The target is probable thioredoxin-2 from Rhabditina: MQKALKLGSFFARSAISVKPTLATSKMTQLRHFSHGASVFDIDSVEDFTEKVIQSSVPVIVDFHAEWCGPCQALGPRLEEKVNGRQGSVLLAKINVDHAGELAMDYGISAVPTVFAFKNGEKISGFSGVLDDEQLDDFIEDVLAA

The starting design is a 70-residue minibinder: QSSEEILNAIERAYQEAQRINFERFIAIRDRLKAEFGDGAKEAVKALPELYNREQERIFEAHEAMREAAQ

Here is the predicted structure of the unmutated complex.
Amino acid sequence: MQKALKLGSFFARSAISVKPTLATSKMTQLRHFSHGASVFDIDSVEDFTEKVIQSSVPVIVDFHAEWCGPCQALGPRLEEKVNGRQGSVLLAKINVDHAGELAMDYGISAVPTVFAFKNGEKISGFSGVLDDEQLDDFIEDVLAA
Amino acid sequence: QSSEEILNAIERAYQEAQRINFERFIAIRDRLKAEFGDGAKEAVKALPELYNREQERIFEAHEAMREAAQ
């Protein structure tokens, strides 16, 4: 992310206050973030702690792999649904081959595997593919929890 | 209640089948790499197709069982 947002420290800044929009950049209101404003990749335990465990909003965590065909079908559907929730829920994507320590720590034994975290705790999850109604229900249950 | 129990058992079977497929994939990949290193590179590249085909069969069986149980 650009450091130009040094107004009291950007994004993660103090601001608890959210990610302010960047001045002079059309990305301030568009989808030129890597996956959308609510979607991010996690590569390490430290990053997971900061962005998932310490998150003030629920985080859906998608454990996936490049070789996993069903993951390629699920990921975009999750991104679309999470991006449609206007920041009330986030999506963290974890590649099990790049972040093996995390996959091991959470006992990942199938891909895709999706967990929901709220207030630093895992509250639900599933493995495999769900249809859109089931996926909507999963997300609604996370928001209501 | 008996319907709910059947659907729960179907879900558990789905999860178990996925675990078996995943563990088999990882074990084969890791064994080939450990024993042959780069010599197994092409064989390791072929493994995803086997994983993905089996995931498809697991999902189709799961959907069929759910439909039959409703």

All structures and changes in binding described here come from prediction, not measurement.

Round 1. Suppose someone swaps Y14Q and R19P into the binder's first helix. Would that be an upgrade for binding?

Result: No, a large predicted downgrade. Binder Y14 hydrogen-bonds to the backbone of target V129, while binder R19 only grazes target S109. The variant cannot be placed reliably on the target. Glutamine may fall short of that backbone, and proline may disrupt the helix, but their effects cannot be separated. The starting design remains the parent sequence, meaning the best so far, on which the next round builds.

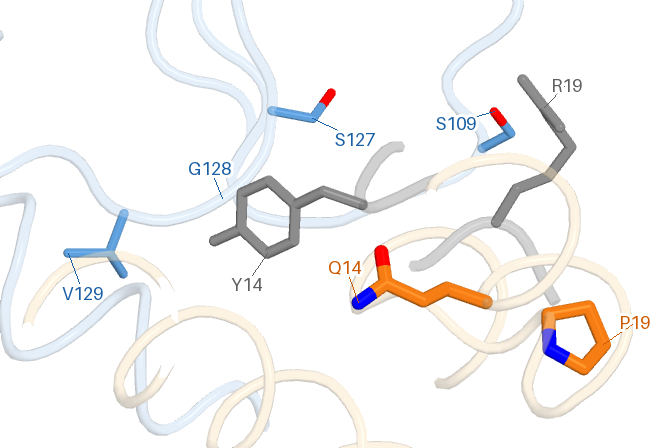
Y14Q and R19P are laid onto the parent's pose near target S109 and V129, with old side chains gray, new ones orange and target residues blue. The close-ups each come from a single predicted structure, whose polar contacts are dashed; the text follows the consensus of the predictions, so the two can differ.

Round 2. Should I prioritize Y51I with Q55L, in the second helix, when choosing which binders to make?

Result: No, deprioritize it; predicted binding falls sharply. Binder Y51 rests against target W67 and V111 and hydrogen-bonds to the V111 backbone, while binder Q55 leans on target P70. No dependable pose emerges, perhaps because these aliphatic replacements cannot reproduce that fit.

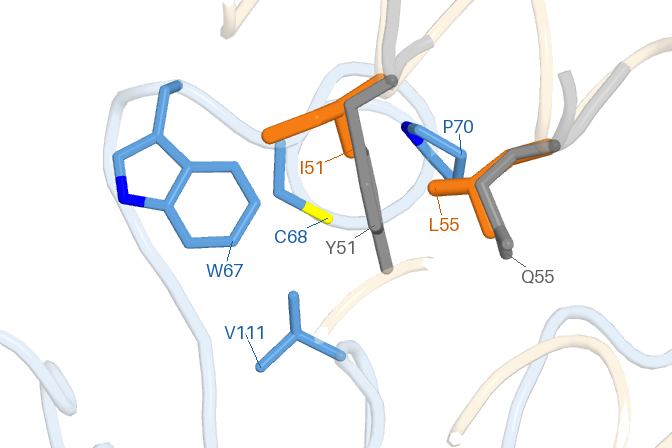
Y51I and Q55L are overlaid on the parent's pose beside target W67, P70 and V111.

Round 3. How does a variant with Y14G and R19A bind compared with the parent sequence?

Result: It is predicted to bind far more weakly. Its placement is uncertain. Glycine removes the side chain at the position that bonds to target V129 and may loosen the helix, though losing binder R19 could also contribute.

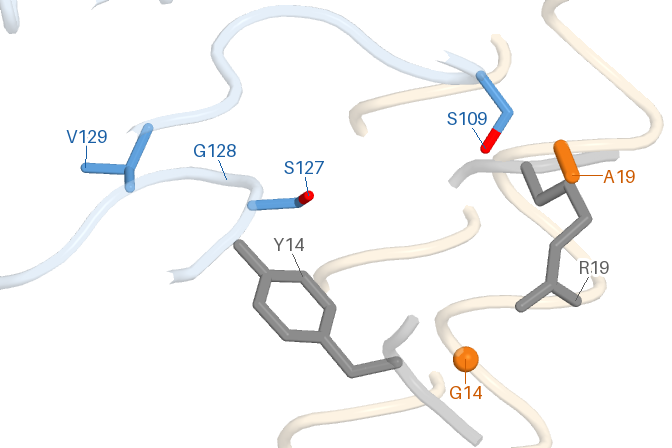
Y14G and R19A appear with target S109, S127, G128 and V129.

Round 4. Claim: a variant with F25N and R29H in the first helix binds about as well as the parent sequence. True or false?

Result: False; its computed binding is much worse. Binder F25 lies against target W67, and binder R29 forms a salt bridge with target D97. Asparagine is small and polar, and histidine is shorter than arginine and mostly uncharged. Both contacts plausibly suffer, although there is no trustworthy pose to show it.

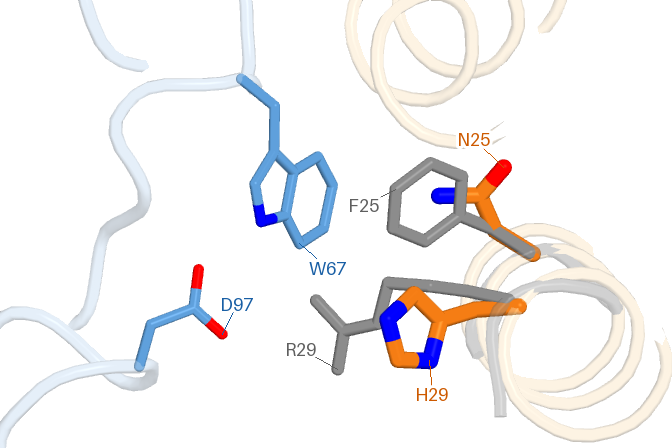
F25N and R29H are superimposed on the parent's pose by target W67 and D97.

Round 5. Is Q18E with R66S likely to harm binding?

Result: Yes, it is predicted to be very harmful. Binder Q18, in the first helix, hydrogen-bonds to the backbone of target S127 and G128, whereas binder R66, in the second, merely brushes target Q134. The variant finds no convincing pose. Glutamate lacks glutamine's hydrogen-bond donor, which may matter, but this round does not isolate it.

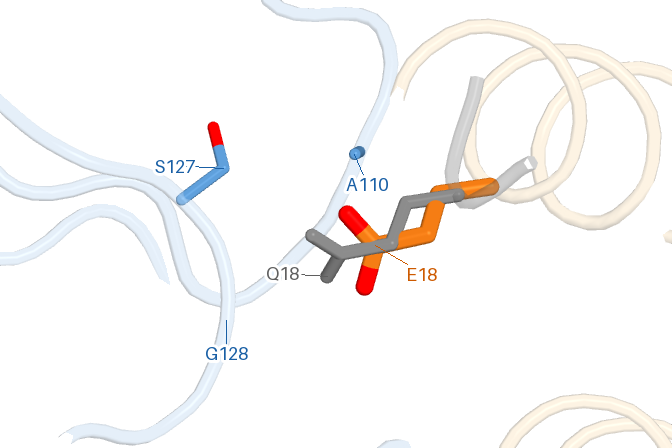
Q18E is shown beside target A110, S127 and G128.

Round 6. Suppose someone swaps in Q18A alone. Would that be an upgrade?

Result: No, a steep downgrade in modelled binding. Alanine has no side-chain amide to offer the backbone of target S127 and G128, and the binder's placement becomes uncertain. This suggests that binder Q18 is an anchor in its own right.

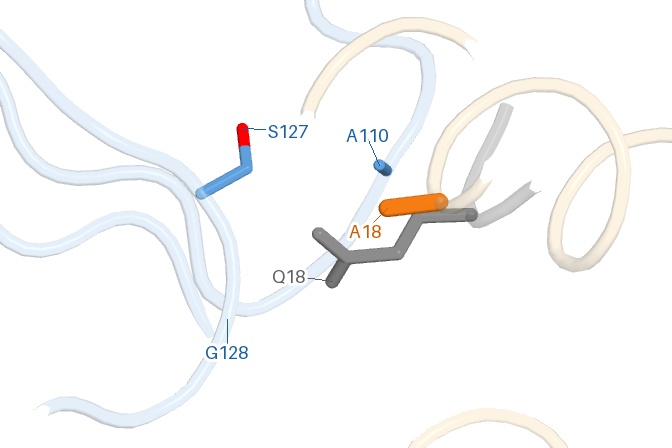
Q18A appears with target A110, S127 and G128.

Round 7. Should I prioritize Y51W with N52F?

Result: No, deprioritize it; expected binding drops a long way. In the parent sequence, Y51 contacts target W67 and V111, and the neighboring N52 hydrogen-bonds to the backbone of target W67 and G69. The variant has no reliable pose. Crowding or the loss of polar contacts could be responsible, and neither substitution can be singled out.

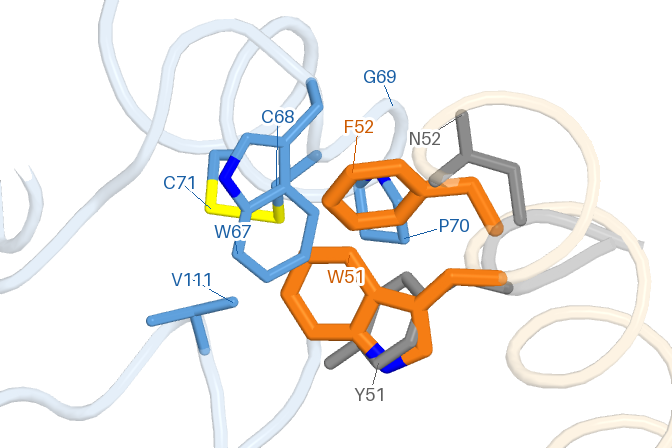
Y51W and N52F are laid onto the parent's pose near target W67, G69 and V111.

Round 8. How does a variant with R29K and R66K bind compared with the parent sequence?

Result: It is predicted to bind more weakly. Both positive charges survive, yet the pose is no longer dependable. Since binder R66 hardly meets the target, the likelier cause is a poorer fit of lysine at target D97, the salt-bridge partner of binder R29.

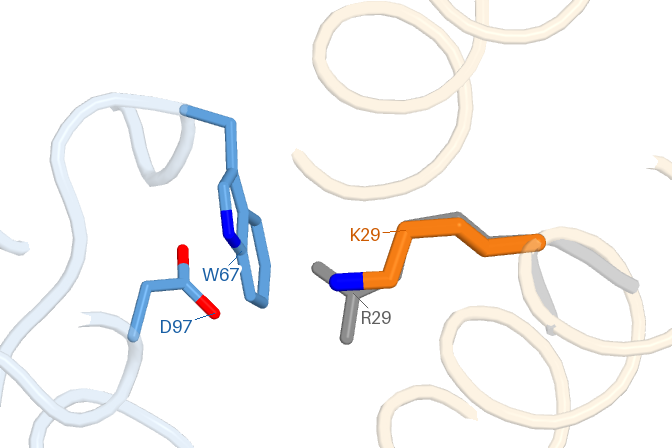
R29K is overlaid on the parent's pose beside target W67 and D97.

Round 9. Claim: the Y51L variant and the parent sequence bind about equally. True or false?

Result: False; the variant is predicted to bind far worse. Leucine lacks both the ring and the hydroxyl that tyrosine brings to target W67 and V111, and no clear placement emerges. Hydrophobicity alone appears insufficient here, consistent with round 2.

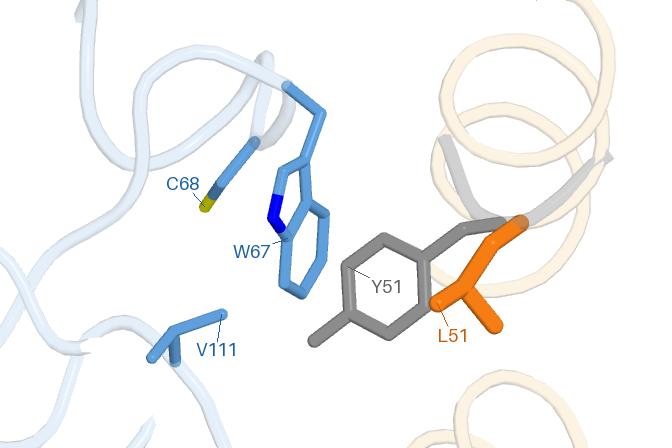
Y51L is superimposed on the parent's pose with target W67, C68 and V111.

Round 10. Is F25V likely to harm binding?

Result: Yes, the computed harm is severe. Valine probably cannot cover target W67 as phenylalanine does, and its branched shape suits helices less well. The variant's own contacts are too uncertain to describe.

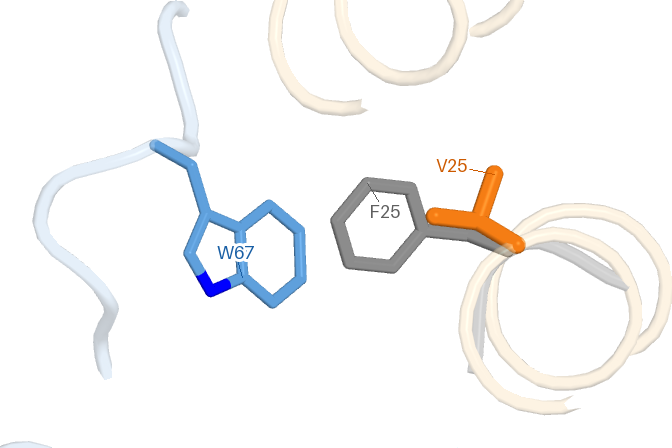
F25V is laid onto the parent's pose next to target W67.

Round 11. Suppose someone swaps in Q18T. Would that be an upgrade?

Result: No, a predicted downgrade. The hydrogen bonds to target S127 and G128 give way to glancing contacts with target A110, V111 and G128, while binder Y14 newly settles against G128. Threonine is polar but seemingly too short to replace glutamine. The parent sequence is still the starting design.

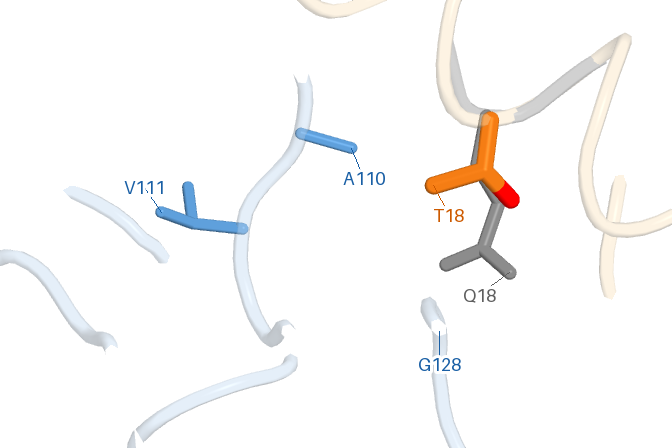
Q18T is shown near target A110, V111 and G128, with the old binder laid onto the new pose.

Round 12. Should I prioritize A46E with F59E, both in the second helix?

Result: Yes, prioritize it; predicted binding rises. Binder F59 only skims target V129, but E59 sits against it in a shifted pose, possibly using the nonpolar stem of its side chain. Binder position 46 has no consistent target contact before or after. Neither substitution can take sole credit, and both enter the parent sequence.

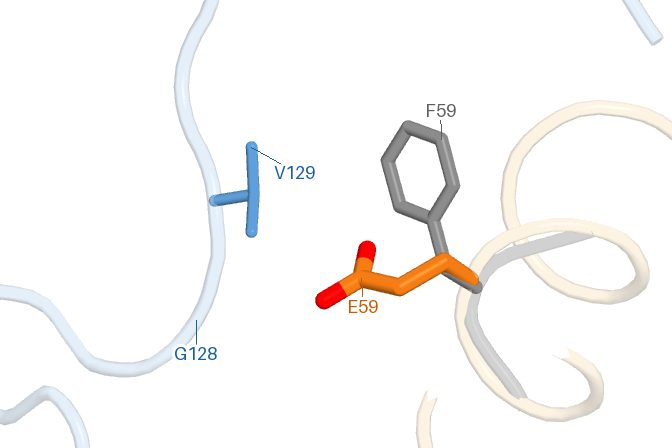
F59E appears by target G128 and V129, with the old binder laid onto the new pose.

Round 13. How does a variant with R29K alone bind compared with this parent sequence?

Result: It is predicted to bind much more weakly. Lysine keeps the salt bridge with target D97, but the pose moves, and target V129 loses both its hydrogen bond with binder Y14 and its packing with binder E59. Arginine's longer reach and broad charged tip may let the binder satisfy both sites at once.

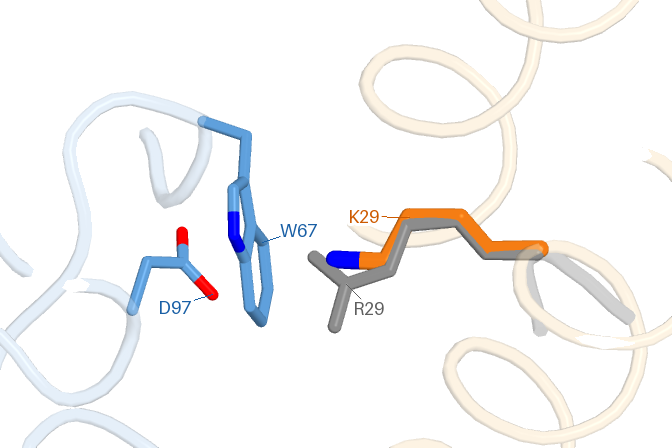
R29K is shown with target W67 and D97.

Round 14. Claim: a variant with F22Y in the first helix and V44I in the second binds about as well as the parent sequence. True or false?

Result: False; its modelled binding is better. Binder Y22 nestles against target W67, S109, A110 and V111 just as phenylalanine does, and neither residue at binder position 44 makes lasting contact. The pose shifts, but the contacts do not explain the gain. Both substitutions are carried forward.

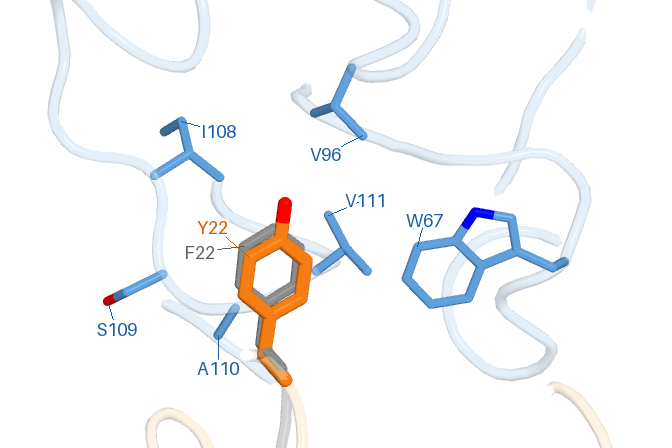
F22Y sits among target W67, S109, A110 and V111, with the old binder laid onto the new pose.

Round 15. Is E11P with R19L, both in the first helix, likely to harm binding?

Result: Yes, it is expected to be very harmful. Binder E11 has no stable target contact and binder R19 only grazes target S109, yet the variant cannot be placed reliably. Disruption of the helix by proline is a plausible cause, though a role for R19L cannot be excluded.

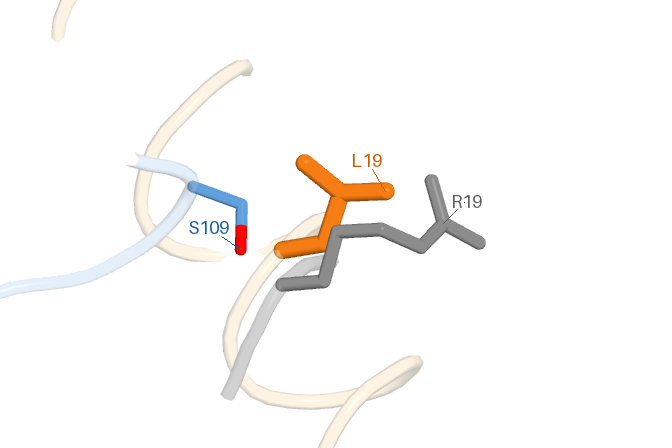
R19L appears beside target S109.

Round 16. Suppose someone swaps in Y51W alone. Would that be an upgrade?

Result: Yes, a predicted upgrade. Tryptophan keeps the packing against target W67 and V111 and adds target C68, while giving up the hydrogen bond to the V111 backbone. Elsewhere, binder Q15 gains a hydrogen bond to the backbone of target S127, and binder Q55 stops packing against target P70. The broader ring and new bond seem to outweigh the losses. This points to N52F as the trouble in round 7, although the parent sequence differs between the two rounds. Y51W is kept.

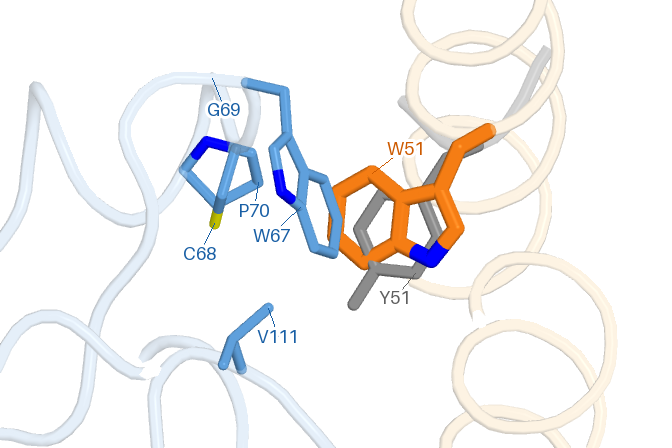
Y51W is shown with target W67, C68, P70 and V111.

Round 17. Should I prioritize Y14E with F25L?

Result: No, deprioritize it; predicted binding falls steeply. The substitutions replace the aromatic residues that hydrogen-bond to target V129 and rest on target W67, and no credible pose remains. Either shorter side chain may fail to reach its partner, and neither is kept.

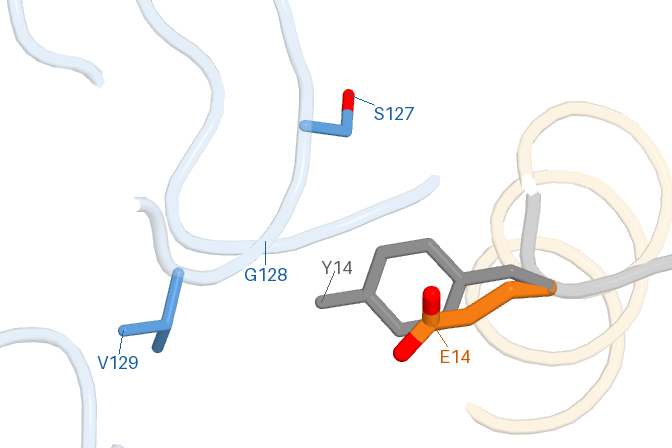
Y14E is overlaid on the parent's pose near target S127, G128 and V129.

The best design carries F22Y, V44I, A46E, Y51W and F59E, has a confidently modelled interface, and is predicted to bind far better than the start: QSSEEILNAIERAYQEAQRINYERFIAIRDRLKAEFGDGAKEAIKELPELWNREQERIEEAHEAMREAAQ

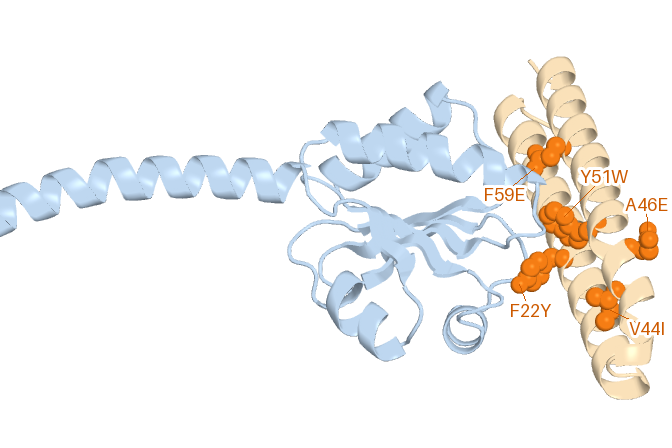
The whole final complex shows the target in pale blue and the binder in pale orange, with side chains that differ from the start as orange spheres.

The predictions favor a binder that surrounds target W67 with aromatic rings, supplied here by binder Y22, F25 and W51, with P48 alongside. At binder position 51, tryptophan is preferred to tyrosine, and leucine fares badly, as does valine at 25. Tyrosine at 22 and glutamate at 59 are also favored, but the evidence comes only in combination with V44I and A46E, respectively.

Around this core, the predictions favor polar side chains that reach the target's backbone: binder Y14 to target V129, binder Q15 to target S127, binder Q18 to target S127 and G128, and binder N52 to target W67 and G69. Of these, only Q18 is tested by single substitutions. Opposite target D97, binder position 29 calls for arginine, since lysine's matching charge is not enough. For the best predicted binding, avoid shrinking the aromatic residues or replacing Q18 or R29, and be wary of a bulky ring at 52 or proline within the first helix.